Interviewer: The target is a phage tail terminator protein from Clostridium, and the binder is a 92-residue minibinder.

Target sequence: MSILALAELISDMVGHQVYALSFPEYSEDEAVKLEITSGVQEAGGVDDFNIQLIVRASHPARTEKICIDIIENLDKKTNRIFDSGKCQMILAKAEAPQPYYMGQAENGAFLMSVDFRLLTTTLT

Starting binder: HITVLEFLESGKGITIDILNEIASLLAETLKSEGNPKFSKIVKELAKEFTELAKEDPEVAIEAHIEFLIVIIKNDPTPEIMEKLNKLANELH

Predicted starting complex, target first:
Amino acid sequence: MSILALAELISDMVGHQVYALSFPEYSEDEAVKLEITSGVQEAGGVDDFNIQLIVRASHPARTEKICIDIIENLDKKTNRIFDSGKCQMILAKAEAPQPYYMGQAENGAFLMSVDFRLLTTTLT
Amino acid sequence: HITVLEFLESGKGITIDILNEIASLLAETLKSEGNPKFSKIVKELAKEFTELAKEDPEVAIEAHIEFLIVIIKNDPTPEIMEKLNKLANELH
Repeated sequence: MSILALAELISDMVGHQVYALSFPEYSEDEAVKLEITSGVQEAGGVDDFNIQLIVRASHPARTEKICIDIIENLDKKTNRIFDSGKCQMILAKAEAPQPYYMGQAENGAFLMSVDFRLLTTTLT
Repeated sequence: HITVLEFLESGKGITIDILNEIASLLAETLKSEGNPKFSKIVKELAKEFTELAKEDPEVAIEAHIEFLIVIIKNDPTPEIMEKLNKLANELH
């Protein structure tokens, strides 16, 4: 499973640009990054793991709104084919109903996170 | 008349309770075959799908079906397939 492909899937689902692992230097003031926060736990061909989507924006109300948009569009969603037909997301489930405040970046931007549990499989 | 995979792939007449019967039999069989860790994972996910069904029954059923299909296809023993196919015919 490609983390870049997962970031592309989530971008399409939530309507915000999602970057894998880091914010690019030239990225927008408002941006989202994706990190895998737990080891992948395989059980019978199903991968079970946690991700964190970290949202950056210049205003805390805007940062929170983007987090809420992510939750509304990703939580309890099923059956999404991604990675050029190689993978399936079986279920995405938010770990908490509310975003978590992470503090401010060095440039003063506000950071919040939303955490999800993902069940995925590789299609053969 | 019908395999467990054919039953699950049809999606017809499948409730969360039916899926939990299939999951329970699968978990019991896995445990008896010396796979207690795998058995526990099946039971725990079935419990989580049941909790999800209280909010979104259609989502829970879809996820549970896809989970079982993947699991059953991954490492089917003859005993697993025999027991699950028998149960599917009783439920169909």

Where do they meet?

Designer: The site consists of target strands and a loop at Gly44 and Gly45. It mixes hydrophobic residues, including Val46, Ile90, Leu91 and Leu119, with charged ones such as Asp48, Lys76 and Arg117. The binder lays its third and fourth helices across it. All structures and binding effects here are computed, not measured.

Interviewer: Each candidate is compared with the incumbent, the best design so far. Is V70A predicted to be enhancing, neutral or detrimental for affinity?

Designer: Enhancing, by a large predicted margin, so it becomes the incumbent. In the binder's fourth helix, Val70 touches target Val46 and Thr121. Alanine keeps only the Thr121 contact, while binder Asn74 gains a hydrogen bond to the target's Gly44 backbone. A smaller side chain may let the helix settle closer.

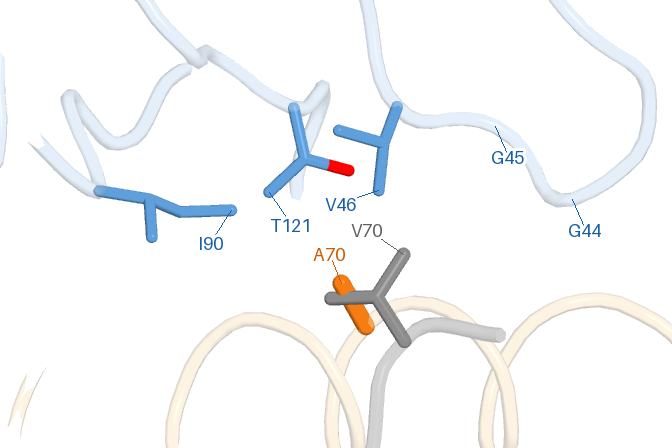
V70A near target Val46 and Thr121, with the old side chain gray, the new one orange and target residues blue. These views use one predicted model apiece and draw its polar contacts as dashes; some don't hold up in repeat predictions, and the text doesn't count them.

Interviewer: True or false: K37L+E55R+A63V strengthens binding.

Designer: False; predicted binding gets far weaker. In the incumbent, Lys37 has no steady partner, Glu55 grazes target Lys76, and Ala63 rests on target Leu91. The candidate has no reliable pose, so repulsion from Lys76 and crowding at Leu91 are only guesses.

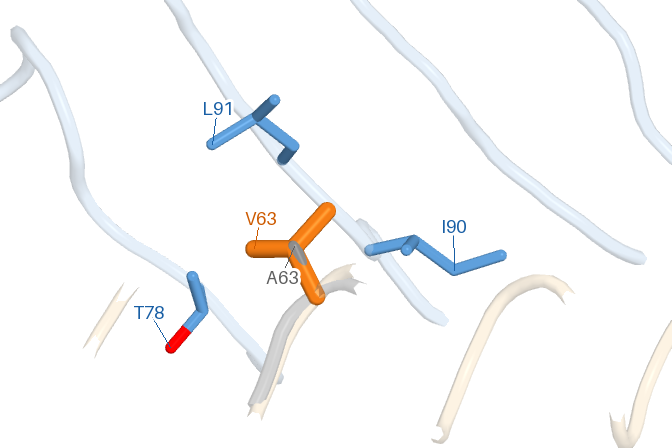
A63V laid onto the earlier pose, near target Thr78, Ile90 and Leu91.

Interviewer: Does F67N hurt binding?

Designer: Yes, it is predicted to hurt badly. Phe67, in the binder's fourth helix, lies against target Val46, and with asparagine the binder cannot be placed with confidence. A small polar amide probably cannot replace the ring's hydrophobic surface.

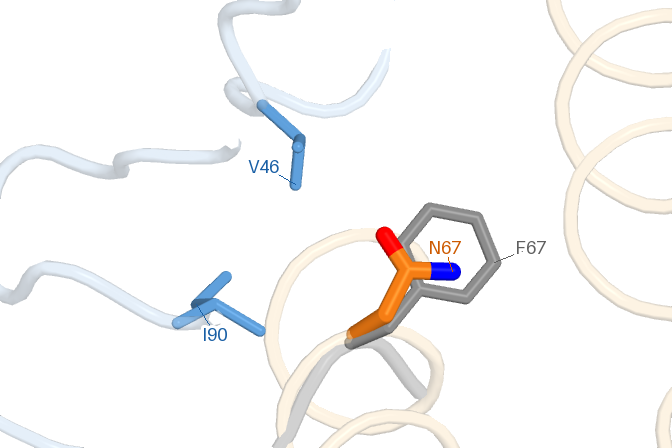
F67N laid onto the earlier pose, near target Val46 and Ile90.

Interviewer: How would you classify A63R?

Designer: Strongly detrimental to predicted affinity. The methyl group facing target Leu91 becomes a long, charged side chain, and no dependable pose emerges. I infer that there is too little room for it.

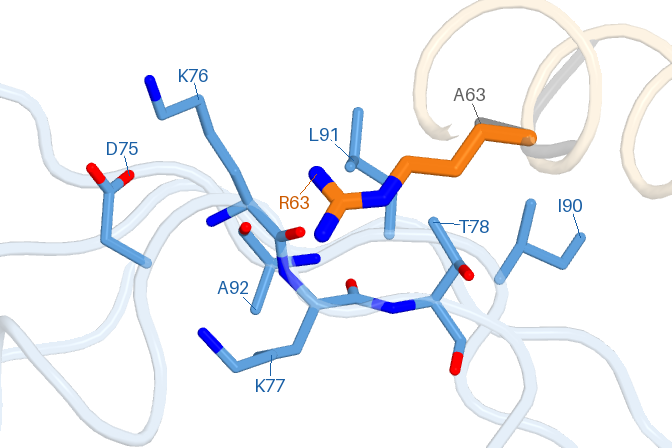
A63R laid onto the earlier pose, near target Lys76, Thr78 and Leu91.

Interviewer: True or false: L45R+V59F+E66N improves binding.

Designer: False; modelled binding is far weaker. Binder Arg45 keeps leucine's contact with target Leu119 and forms salt bridges to target Glu42 and Asp48, but approaches the target's positive Arg117. Binder Phe59 spreads from target Lys76 onto Thr78, Leu91 and Lys93, and Asn66 retains the hydrogen bond to target Gln88. Meanwhile, binder Phe49 and Leu52 lose their packing, which may outweigh the new contacts.

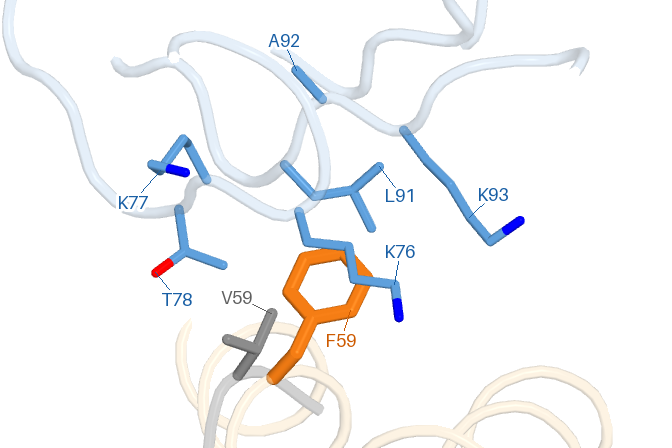
V59F near target Lys76, Thr78, Leu91 and Lys93.

Interviewer: Does E48Y+D56Y+A63H weaken binding?

Designer: Yes, the predicted loss is large. The incumbent's Glu48 forms a salt bridge with target Arg117, its loop residue Asp56 brushes target Lys76, and its Ala63 meets target Leu91. The candidate's placement is uncertain. Losing the charge pair and enlarging position 63 are both plausible causes.

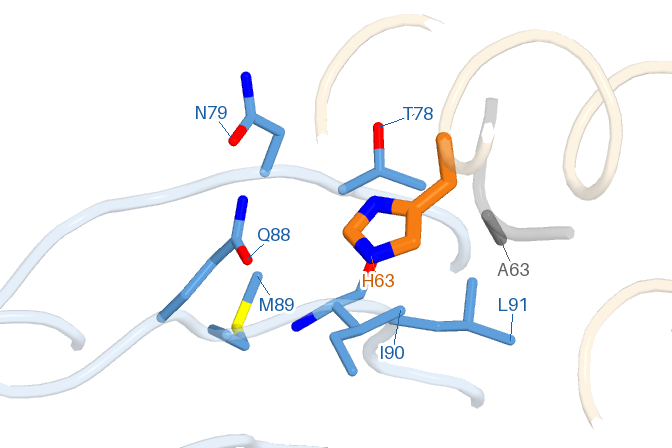
A63H near target Thr78, Asn79, Ile90 and Leu91.

Interviewer: Is I41M enhancing, neutral or detrimental?

Designer: Enhancing, according to the prediction, and it joins V70A in the incumbent. Ile41, in the binder's third helix, hardly reaches target Glu42, whereas methionine lies against target Ala43 and Val46. Its longer, flexible chain seems better able to cover this hydrophobic patch.

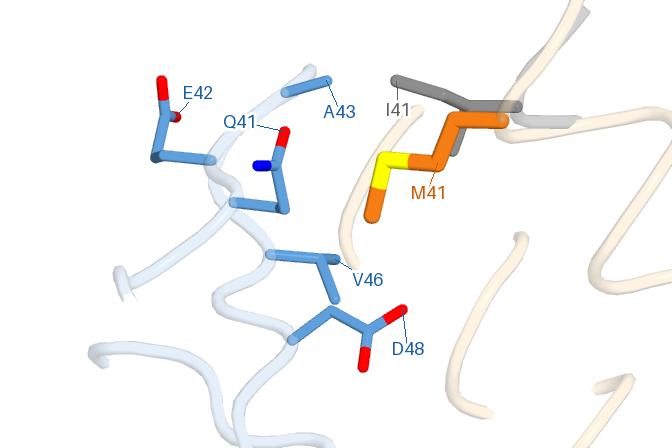
I41M near target Glu42, Ala43 and Val46.

Interviewer: True or false: M41F+E66N+N74A strengthens binding.

Designer: False; predicted binding is essentially unchanged, so the incumbent stays. Binder Phe41 keeps target Val46 and trades Ala43 for Glu42 and Asp48. Binder positions 66 and 74 lose their hydrogen bonds to target Gln88 and Gly44, respectively, while binder Ile71 gains contact with target Gly44 and Val46. Gains and losses may cancel.

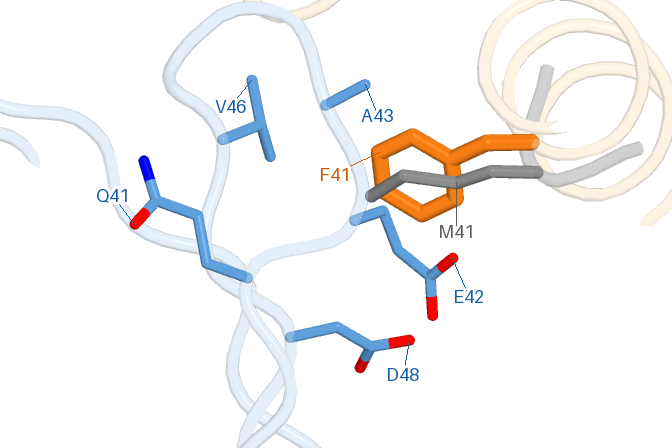
M41F near target Glu42, Val46 and Asp48.

Interviewer: Does A70Q hurt binding?

Designer: Yes, computed binding falls sharply. Glutamine still touches target Thr121, but binder Leu52 leaves target Lys76, binder Glu62 loses its hydrogen bond to target Asn79, and binder Glu66 comes off target Ile90. Since alanine also outranks valine, bulk here probably disturbs how the helices sit.

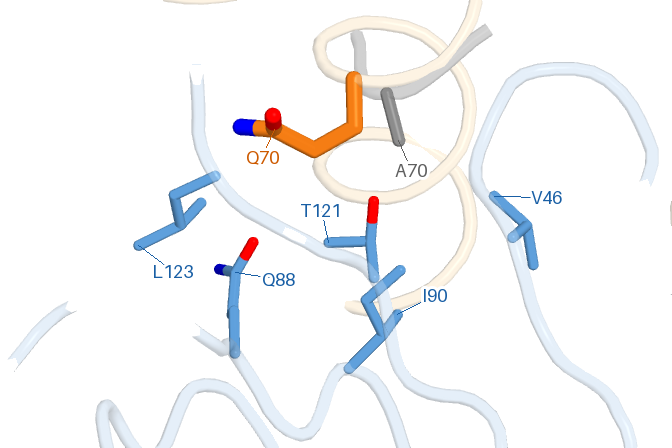
A70Q near target Val46, Ile90 and Thr121.

Interviewer: How do you classify D75N?

Designer: Neutral in the prediction, and it is not kept. The binder's loop residue Asp75 has no stable target contact. Asparagine hydrogen-bonds to the target's Gly44 backbone, but binder Asn74 loses its own bond there, so one apparently substitutes for the other.

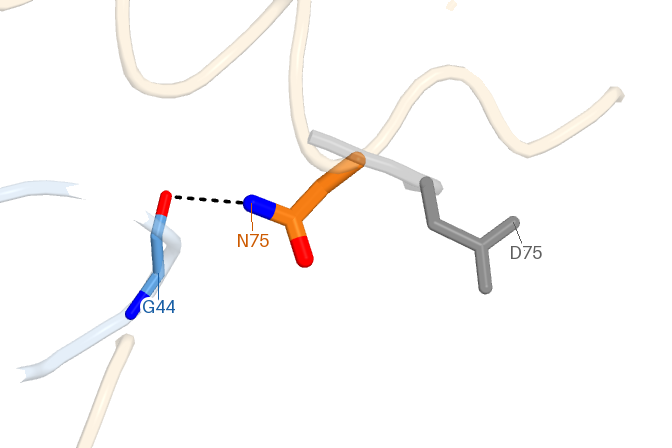
D75N near target Gly44.

Interviewer: True or false: F38W+E48N+N74Q tightens binding.

Designer: False; binding is expected to be much weaker. Binder Trp38 covers target Ala43 and Gly44 as phenylalanine does. However, binder Asn48 cannot keep the salt bridge to target Arg117, Gln74 lacks the hydrogen bond to target Gly44, and Glu62 loses its bond to target Asn79. These polar losses may add up, though no single replacement can be blamed.

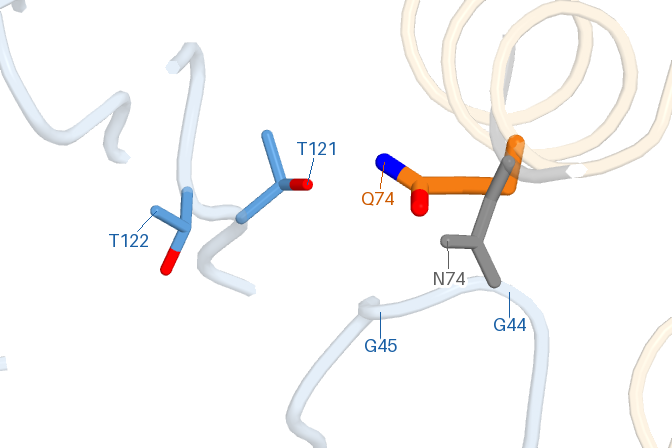
N74Q near target Gly44, Gly45 and Thr121.

Interviewer: Does L45R alone hurt binding?

Designer: Yes, it lowers predicted affinity. This third-helix position still touches target Leu119 and gains a salt bridge to target Asp48, but its charge sits near target Arg117, and binder Met41 slips off target Val46. Repulsion and lost packing probably cost more than the bridge returns.

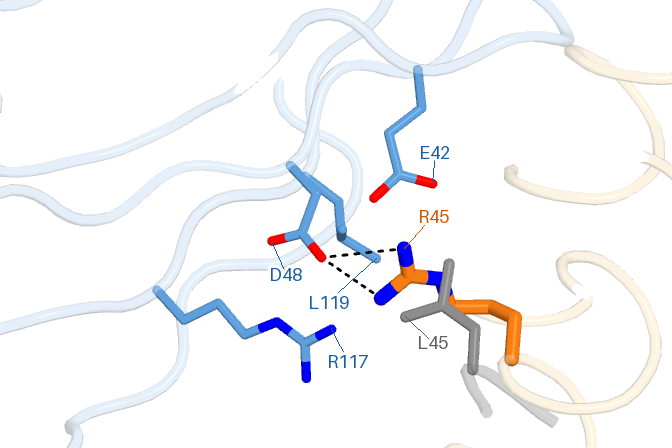
L45R near target Asp48, Arg117 and Leu119.

Interviewer: Classify F38L+M41F+N74H: enhancing, neutral or detrimental?

Designer: Enhancing for modelled affinity, and all three enter the incumbent. Binder Leu38 preserves the contacts with target Ala43 and Gly44, while Phe41 keeps target Ala43 and Val46 and adds Asp48. Binder His74 stays against the target's glycine loop without asparagine's hydrogen bond, and Ile71 gains target Gly44 and Val46. Fuller packing around that loop may explain the combined gain.

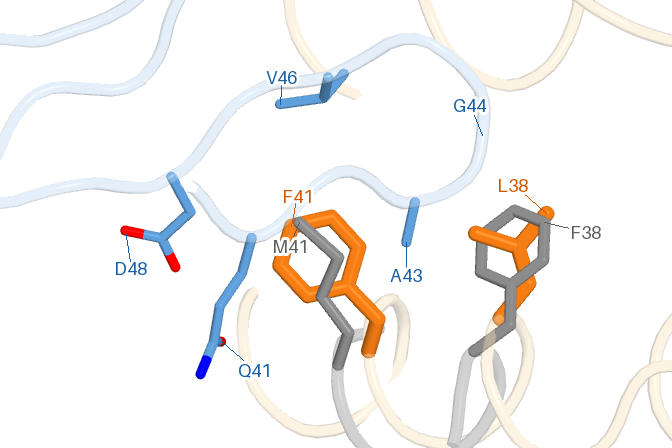
M41F and F38L near target Ala43, Gly44, Val46 and Asp48.

Interviewer: True or false: E48Q+F67V+H74Q strengthens binding.

Designer: False; predicted binding is far weaker, and the pose changes. Binder position 48 gives up its salt bridge with target Arg117 for hydrogen bonds to target Gly44 and Thr121. Binder position 67 moves from target Val46 to Leu91, and position 74 leaves the glycine loop. The lost charge and ring may both help set the binder's orientation.

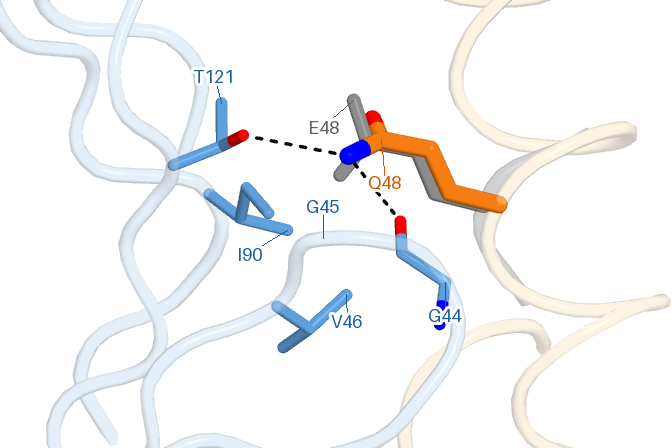
E48Q with the old binder laid onto the new pose, near target Gly44, Val46 and Thr121.

Interviewer: Does A63I hurt binding?

Designer: Yes, severely in the prediction. Isoleucine keeps target Leu91 and adds Thr78, but binder Leu52 loses target Leu91 and binder Glu62 loses its hydrogen bond to target Asn79. Even a hydrophobic replacement fares poorly, which suggests that size is the constraint.

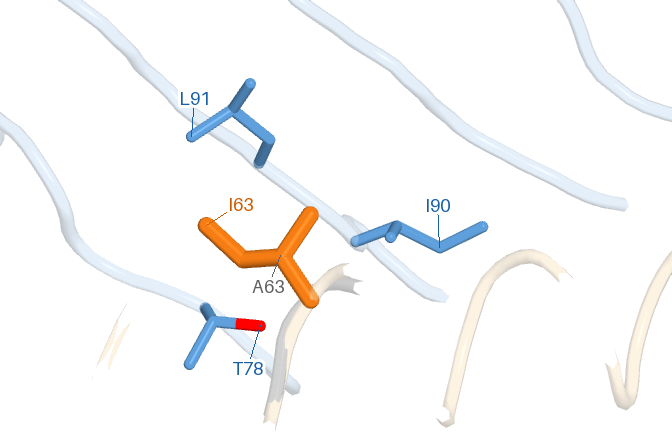
A63I near target Thr78, Ile90 and Leu91.

Interviewer: Which class does H74N fall into?

Designer: Neutral for computed affinity, so histidine stays. Both side chains rest against target Gly44 and Gly45. This implies that the gain from F38L+M41F+N74H owes little to histidine, although it doesn't separate the other two replacements.

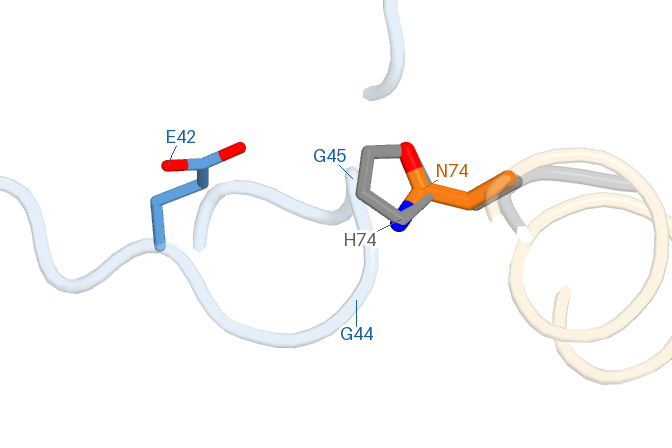
H74N near target Gly44 and Gly45.

Interviewer: True or false: K37Y improves binding.

Designer: False; predicted binding is about the same, and the incumbent stands. Lys37, in the binder's third helix, only skims target Glu42, and tyrosine finds no lasting partner. The position appears peripheral.

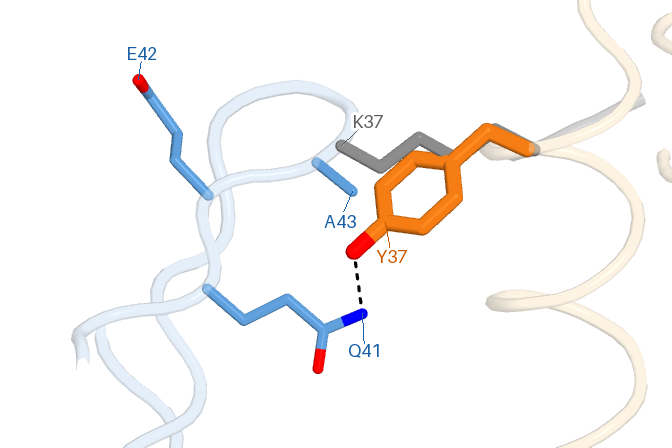
K37Y near target Gln41, Glu42 and Ala43.

Interviewer: Does E33Q hurt binding?

Designer: No, modelled binding is essentially unchanged, and the replacement isn't carried forward. Neither side chain makes steady contact from the binder's second helix, so the charge probably matters little to the target.

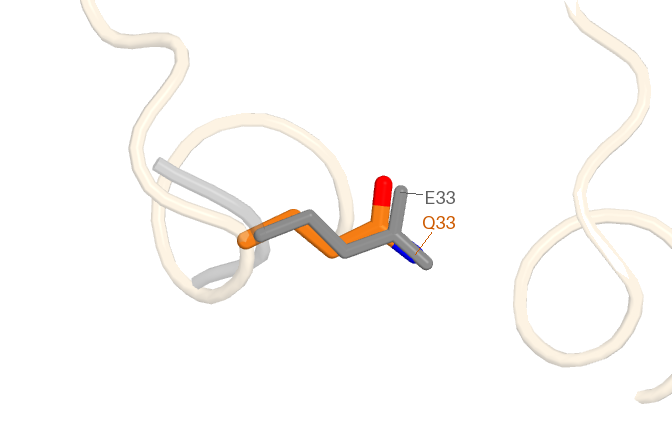
E33Q, with no target residue close enough to be drawn.

Interviewer: Is D56E enhancing, neutral or detrimental?

Designer: Neutral, as predicted affinity hardly moves. The longer side chain turns this binder loop's glancing contact with target Lys76 into packing, but binder Val59 loses its contact with that lysine. It looks like an even exchange, and aspartate stays.

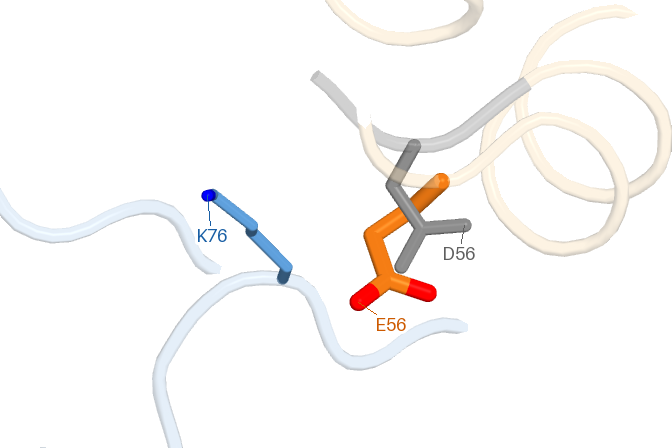
D56E near target Lys76.

Interviewer: Which design ranks best overall?

Designer: The one carrying F38L+I41F+V70A+N74H relative to the start. It is predicted to bind far better than the starting binder, with a confidently modelled interface.

Its sequence is: HITVLEFLESGKGITIDILNEIASLLAETLKSEGNPKLSKFVKELAKEFTELAKEDPEVAIEAHIEFLIAIIKHDPTPEIMEKLNKLANELH

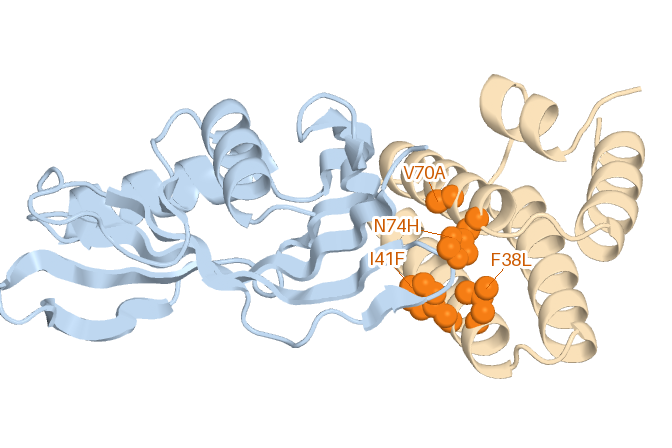
The whole final complex, with the target pale blue, the binder pale orange and side chains that differ from the start as orange spheres.

Interviewer: What does this target want from a binder?

Designer: The predictions favor hydrophobic cover around target Ala43, Gly44 and Val46, supplied by binder Leu38, Phe41, Phe67 and Ile71. That cover continues with binder Leu45 and Phe49 on target Leu119, and binder Leu52 on target Leu91. They also favor very small side chains at two places on the fourth helix: Ala63 against target Leu91 and Ala70 against target Thr121.

The best design keeps salt bridges from binder Glu48 and Glu55 to target Arg117 and Lys76, and hydrogen bonds from binder Glu62 and Glu66 to target Asn79 and Gln88, though no candidate isolates their worth. Histidine and asparagine serve about equally at binder position 74, and the single replacements at 33, 37, 56 and 75 make little predicted difference.

On the binder, the predictions argue against enlarging Ala63 or Ala70, exchanging Phe67 for a small polar residue, or putting arginine at position 45 beside target Arg117. They tend to favor added contacts when the existing packing survives.